Designing a nanobody against a Rhodoblastus NTF2 family protein

The target is a nuclear transport factor 2 (NTF2) family protein from an unclassified Rhodoblastus, possibly just one domain of it. The site combines a largely hydrophobic loop, a short strand and neighbouring helical surfaces.

Target sequence: MQSDDALHRLGAVDREMIEHRLRTIFERRAEGDIPGMLEYAAEDILYSTRGNWTLYPFVQTVRGKEAVRKILATVDVMYENFGSNIHELVIDGDRAALHRTSHLRNRGTGERIAIDVCDFARFRDGLIVEFAEYPDSAALMR

Starting nanobody: DVQLVESGGGLVQPGGSLRLSCAASESFLELLIMAWYRQGPGEQRELVAVIVGDGNANYADSVKGRFTISRDNAKNMVYLLMSNLRPEDTAVYYCNRFFQEPWGQGTQVTVSS

The predicted pose of the binder on its target:
């Protein structure tokens, strides 16, 4: 049997990797680097945006990297994304939850918007297989 | 600038069907959110359906199960297939992109016996 120390080190490596990849994804989002964001996504990723779709029309669930690419690209037509401030990141095994403030500019109105978002992610073999975001839908109408 | 022109409205009996069409300029449609709205007499314009990407859609509760939004990116078209129409579906129907300020003329749907 592996020692407790060996199992602890494996868990610490997984946590460090998960945190690094999530932080990198949001850095790449701020740079407009959608291909770079998707480097850490599984081919069959399940991606969800939750909330009131009458307030934010990107509320939906899609499967697959290409579907995620199309949604992110469409969001970028409507909003300029300046990235996120991550306030809290909780990692338990292969899952993460985070609370962040996303900073956007509505390209149509020119208005700068700061919205709170909570996210849940699940990893498998170093790749995201599920990602669900819960943004403040009312703030995104502005 | 994308131009949107609605068509396909008309007078139908309750229980009938119509397909509305929305012609869009150029290939922007592939990356855009497209939506249908409606406005009845003396009412505020309300969101009826939205399609994002290749076919993920949301519907107002009042039309769910009866209306279907779809798109044909090769033709730059968005459609609203309306079935089992009711008198309360009577309205001017508008197609729009998210954040488009100017509205088109819309297409009138009248459900009446």
């Amino acid at each position: 049997m592996q020692s407790d120390d060996a199992l602890h080190r494996l868990g610490a490596v997984d946590r460090e990797m998960i945190e690094h990849r999530l932080r990198t994804i949001f850095e790449r989002r701020a740079e407009g680097d959608i291909p770079g964001m998707l480097e850490y996504a599984a081919e069959d990723i399940l991606y969800s945006t939750r909330g009131n779709w009458t307030l934010y029309p990107f509320v939906q669930t899609v499967r697959g990297k290409e579907a995620v690419r199309k949604i992110l690209a469409t969001v970028d037509v409507m909003y300029e994304n300046f990235g996120s401030n991550i306030h809290e990141l909780v990692i338990d095994g292969d899952r993460a939850a985070l609370h962040r403030t996303s900073h956007l500019r509505n390209r149509g109105t020119g208005e700068r918007i700061a919205i709170d978002v909570c996210d849940f992610a699940r990893f498998r073999d170093g790749l995201i297989v599920e990602f669900a975001e819960y943004p403040d839908s009312a703030a995104l109408m502005r | 600038d994308v131009q949107l022109v609605e068509s396909g409205g008309g007078l139908v009996q309750p229980g009938g069907s119509l397909r509305l069409s929305c012609a869009a300029s150029e290939s922007f449609l592939e990356l855009l959110i497209m939506a249908w709205y409606r406005q009845g007499p003396g009412e505020q314009r309300e969101l009826v359906a939205v399609i994002v990407g290749d076919g993920n859609a949301n519907y107002a509760d009042s039309v769910k199960g009866r209306f279907t939004i779809s798109r044909d990116n090769a033709k730059n078209m968005v459609y609203l297939l309306m079935s089992n129409l009711r008198p309360e579906d009577t309205a001017v129907y508008y197609c729009n992109r998210f954040f488009q300020e100017p509205w088109g003329q819309g297409t009138q749907v009248t459900v009446s016996s």

Every structure and outcome here is computed, and none comes from a laboratory measurement. Residues are numbered sequentially along each chain, not by an antibody scheme. All swaps are in the nanobody, and each round is compared with the working design, the best so far.

Round 1. Gly53Lys replaces a CDR2 glycine that has no steady target contact. The swap is predicted to diminish binding, and the variant has no reliable pose. The loop may need glycine's flexible backbone here.

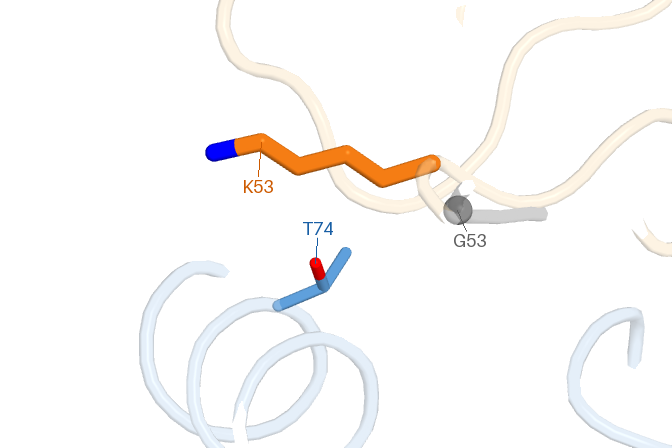
Gly53Lys near target Thr74, with the old side chain gray, the new one orange and target residues blue. The close-ups each come from a single predicted structure, whose polar contacts are dashed; only those that persist from model to model count as bonds in the text.

Round 2. Leu31Phe alters a CDR1 residue whose backbone hydrogen-bonds to target Thr74, while Tyr59Lys replaces a CDR2 residue that grazes target Trp53. Together they are predicted to diminish binding. The placement becomes uncertain, and neither swap can be singled out.

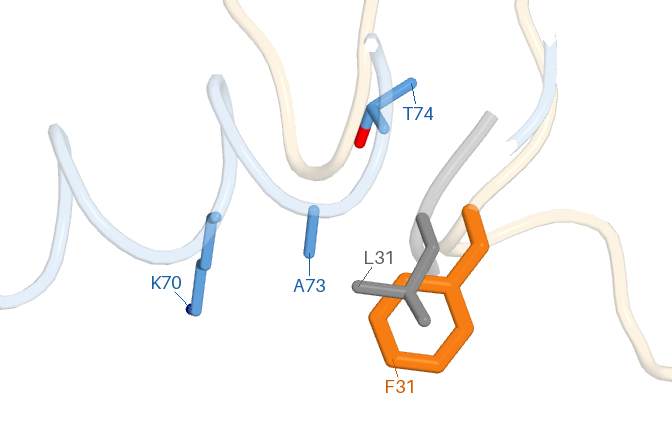
Leu31Phe with target Lys70, Ala73 and Thr74.

Round 3. Leu32Tyr and Ile33Ser both fall in CDR1, where Leu32 brushes target Thr74 and Val77, and Ile33 rests against target Pro57, Phe58 and Met78. Predicted binding diminishes, with no dependable pose. Small, polar serine probably covers that hydrophobic patch poorly, though the tyrosine may also contribute.

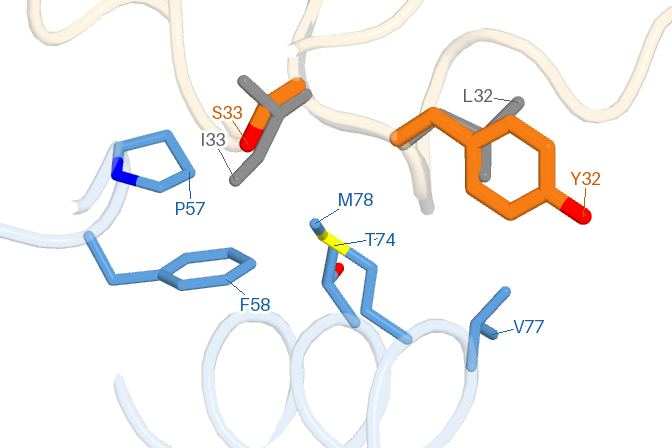
Ile33Ser and Leu32Tyr with target Pro57, Phe58, Thr74, Val77 and Met78.

Round 4. Leu32His changes the same lightly touching leucine, and Asp54Tyr replaces a CDR2 aspartate that lies against target Lys70 in a salt bridge. The pair is predicted to diminish binding. No clear pose emerges, but tyrosine lacks the charge for that bridge, a plausible cost.

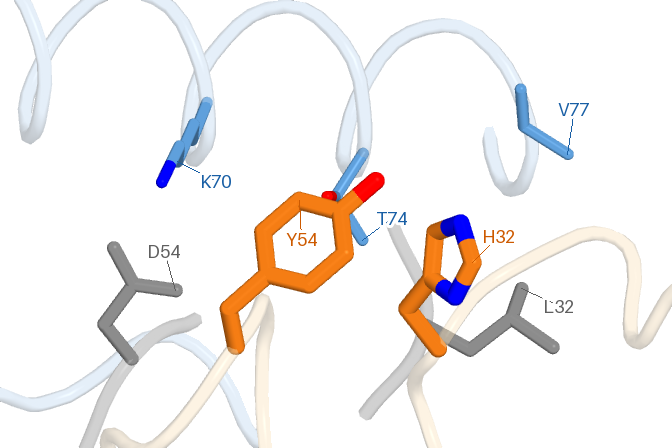
Asp54Tyr and Leu32His with target Lys70, Thr74 and Val77.

Round 5. Leu32Ala trims the side chain near target Thr74 and Val77, and Asp54Asn gives target Lys70 a neutral partner of similar size. Binding is expected to diminish, and the pose is again unresolved. This suggests that shape cannot substitute for charge, although the alanine clouds the comparison.

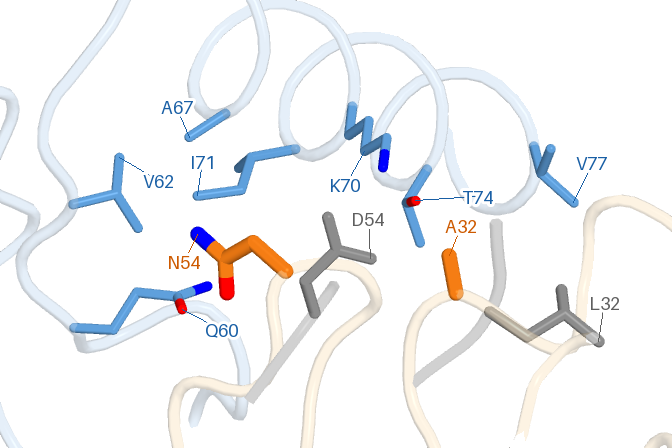
Asp54Asn and Leu32Ala with nearby target residues, including Lys70, Thr74 and Val77.

Round 6. Phe99His replaces a CDR3 ring that only skims target Met141. The swap is predicted to boost binding and enters the working design. Histidine lightly touches both Met141 and Thr54 of the target. A smaller, polar ring may suit this edge, but such faint contacts explain little.

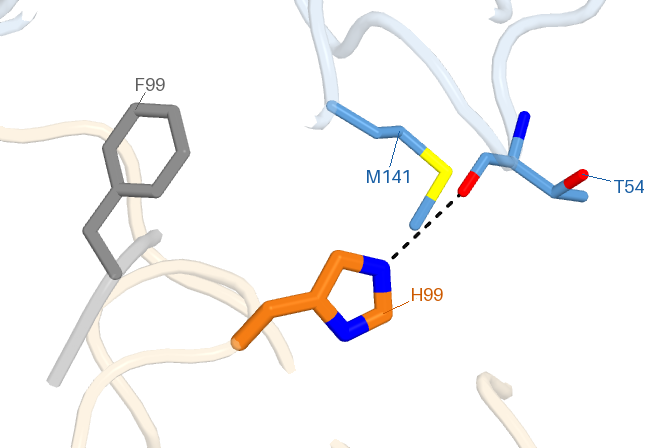
Phe99His with target Thr54 and Met141.

Round 7. Leu32Val shortens a residue now brushing only target Thr74, and Asp54Asn again neutralizes the salt-bridge partner of target Lys70. This combination is predicted to diminish binding sharply, leaving no trustworthy pose. The missing charge is again a suspect, though not an isolated one.

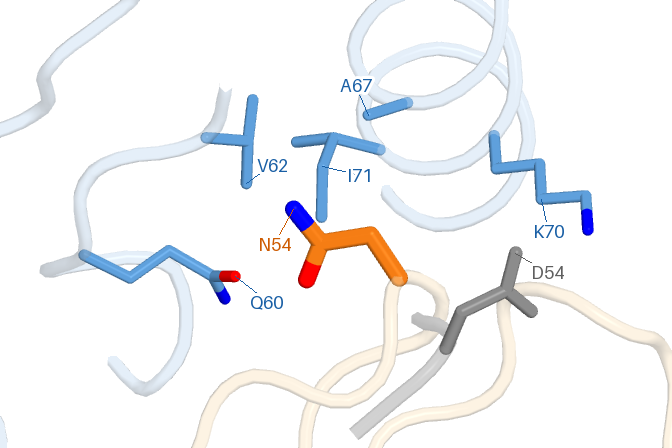
Asp54Asn with target Gln60, Val62, Ala67, Lys70 and Ile71.

Round 8. Gly53Ala adds a methyl group where glycine now grazes target Ile71. The prediction is for diminished binding. Alanine finds no steady contact, and neighbouring Asp54 loses both its packing and its salt bridge with target Lys70. Even a small side chain seems to disturb this loop.

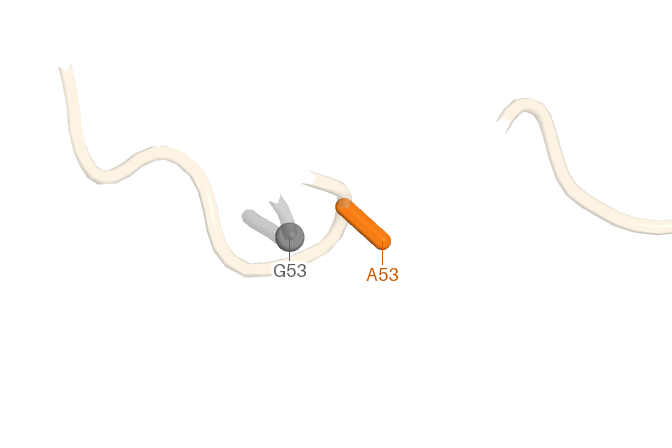
Gly53Ala, with no target residue near enough to draw.

Round 9. Asn56Phe replaces a CDR2 residue that leans on target Gln60 and hydrogen-bonds to it. A boost in binding is predicted, and the swap is kept. The ring reaches target Pro57, Phe58, Gln60, Ile71 and Thr74, while nanobody Val50 gains target Pro57 and Val52 gains target Thr74 and Met78. Nanobody Leu31, Ile33 and Asp54 each lose some packing. Filling the largely nonpolar space between loop and helix probably outweighs the lost hydrogen bond.

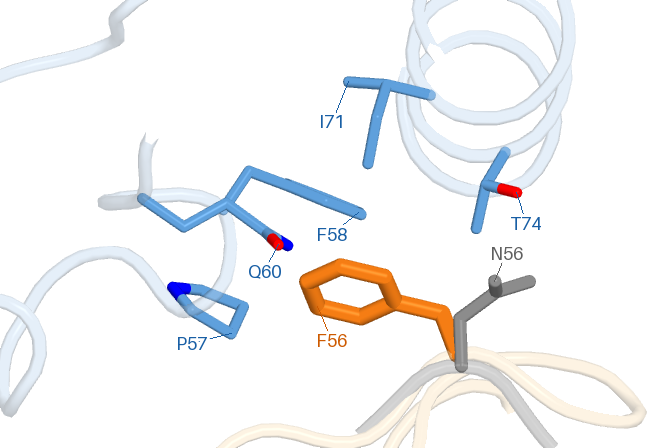
Asn56Phe with target Pro57, Phe58, Gln60, Ile71 and Thr74.

Round 10. Leu32Val comes alone, at a leucine now in glancing contact with target Val77, Arg107 and Gly108. Predicted binding is essentially unchanged, so leucine stays. Valine makes no steady contact, suggesting that the position contributes little in this pose.

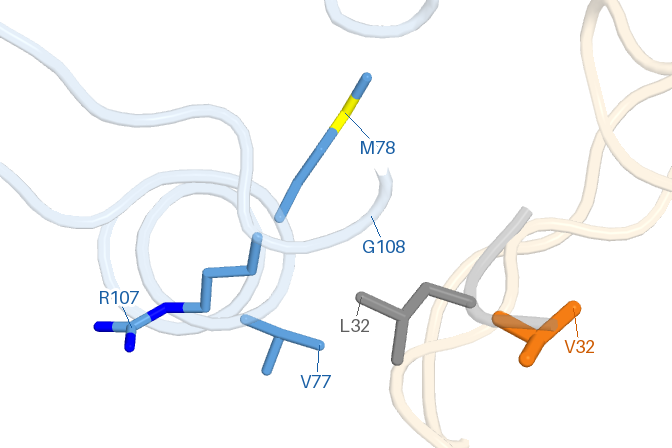
Leu32Val with target Val77, Met78, Arg107 and Gly108.

Round 11. Leu32Val, at that same peripheral spot, is paired with Asn58Gln. In CDR2, Asn58 sits against target Trp53 and hydrogen-bonds to the backbone of target Pro57 and Val59. The two swaps are predicted to diminish binding. Valine grazes target Met78, and glutamine keeps all of asparagine's partners. Since valine alone made little difference, glutamine is the likelier cause, perhaps through its extra length, though the contacts do not show why.

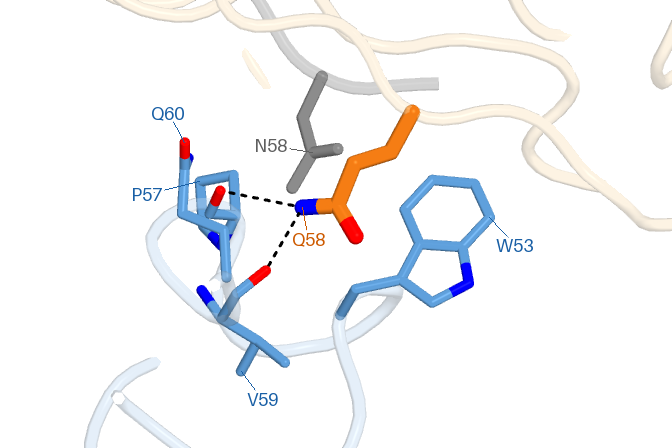
Asn58Gln with target Trp53, Pro57, Val59 and Gln60.

Round 12. Asp54Asn and Gly55Asp move a negative charge one step along CDR2; by now, neither old residue touches the target steadily. The pair is predicted to boost binding, and both swaps join the working design. Asn54 stays out of contact, while Asp55 forms a salt bridge with target Lys70. Nanobody Leu32 settles on target Val77, Phe56 trades target Phe58 for Lys70, and Ala57 gains a backbone hydrogen bond to target Gln60. Nanobody Val52 leaves target Thr74 and Met78. Restoring the bridge probably helps, although neither swap is tested alone here.

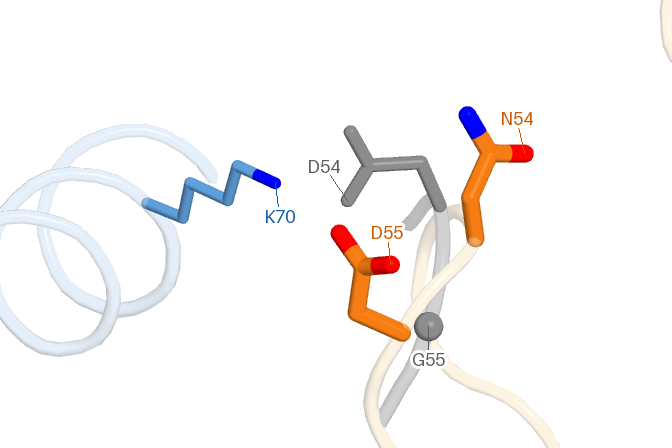
Gly55Asp and Asp54Asn with target Lys70.

Round 13. Leu32Val and Asn58Gln return, with Leu32 now resting on target Val77 and Asn58 still holding target Trp53, Pro57 and Val59. Binding is predicted to diminish greatly. Valine hardly reaches Val77, and glutamine loses the hydrogen bond to Pro57. Nanobody Ala57 loses its bond to target Gln60 and Phe98 leaves target Thr54, though Val52 regains target Thr74. Both swaps may now carry a cost.

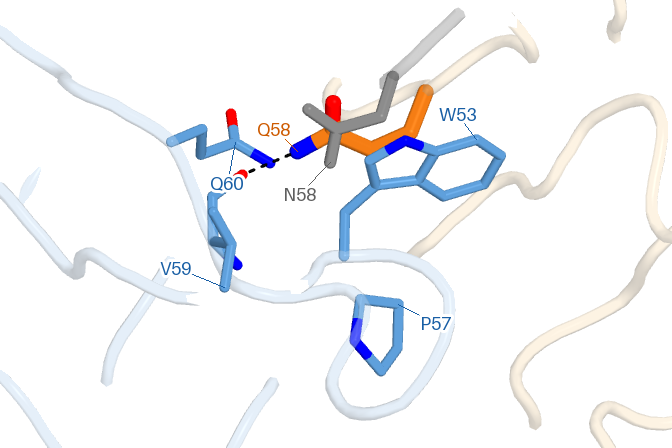
Asn58Gln beside target Trp53, Pro57, Val59 and Gln60.

Round 14. Gly53Lys replaces a glycine now brushing target Thr74, and Asn58Gln again lengthens the side chain bonded to the target loop's backbone. The predicted result is much diminished binding. Lysine lies against target Val77 and glutamine keeps asparagine's partners, but the packing of nanobody Val50, Val52 and Phe56 shifts, and Asp55 loses its salt bridge to target Lys70. That loss echoes round 8, though the glutamine may share responsibility.

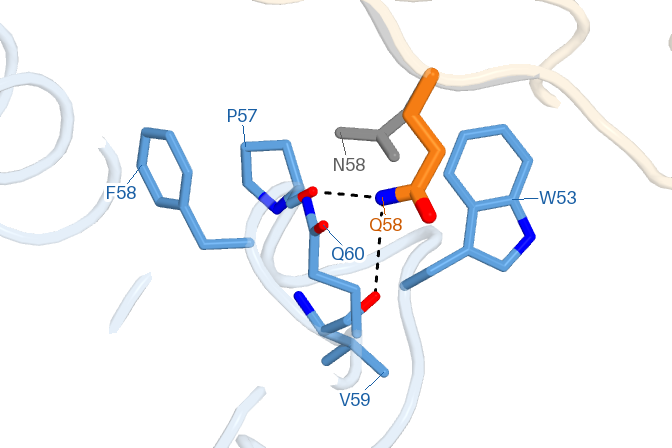
Asn58Gln with target Trp53, Pro57, Phe58, Val59 and Gln60.

Round 15. Val50Tyr enlarges a CDR2 residue nestled against target Trp53 and Pro57. The swap is predicted to diminish binding substantially. Tyrosine keeps both contacts and hydrogen-bonds to the Pro57 backbone, and nanobody Ala60 reaches target Trp53. However, nanobody Asn58 loses its own bond to target Pro57, and His99 loses target Met141. The bulky ring probably displaces well-placed neighbours.

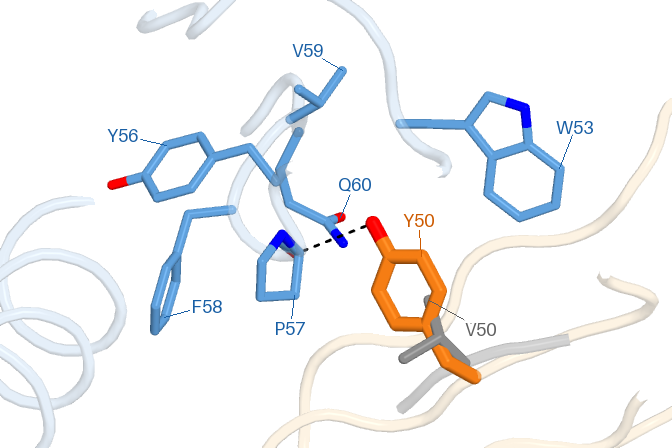
Val50Tyr with target Trp53, Tyr56, Pro57, Phe58, Val59 and Gln60.

The best design overall is that of round 12, carrying Asp54Asn, Gly55Asp, Asn56Phe and Phe99His. Its modelled interface is confident, and it is predicted to bind far better than the starting nanobody.

Final nanobody: DVQLVESGGGLVQPGGSLRLSCAASESFLELLIMAWYRQGPGEQRELVAVIVGNDFANYADSVKGRFTISRDNAKNMVYLLMSNLRPEDTAVYYCNRFHQEPWGQGTQVTVSS

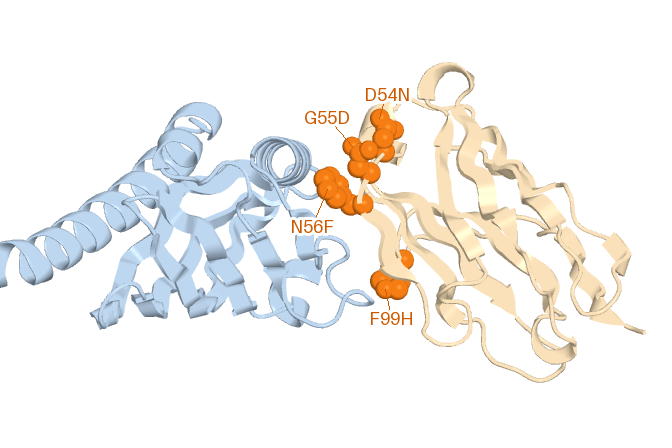
The final complex, with the target pale blue, the nanobody pale orange and changed side chains as orange spheres.

For this target, the predictions favor hydrophobic cover for the loop from Trp53 to Phe58, supplied by nanobody Ile33, Leu47, Val50, Val52 and Phe98, with Leu32 resting on target Val77. They favor an aromatic ring at nanobody position 56, which ends up against target Gln60, Val62, Lys70 and Ile71, and an acidic side chain that reaches target Lys70, here Asp55. Polar anchors complete the interface: nanobody Asn58 bonds to the backbone of target Pro57 and Val59, Ala57 uses a backbone bond to hold target Gln60, and His99 bonds to the backbone of target Thr54 while touching Met141. In the nanobody, the predictions argue against replacing Gly53 or putting a bulky ring at position 50. Less certainly, since these swaps come in pairs, they also argue against lengthening Asn58, making Ile33 small and polar, or leaving target Lys70 without an acidic partner.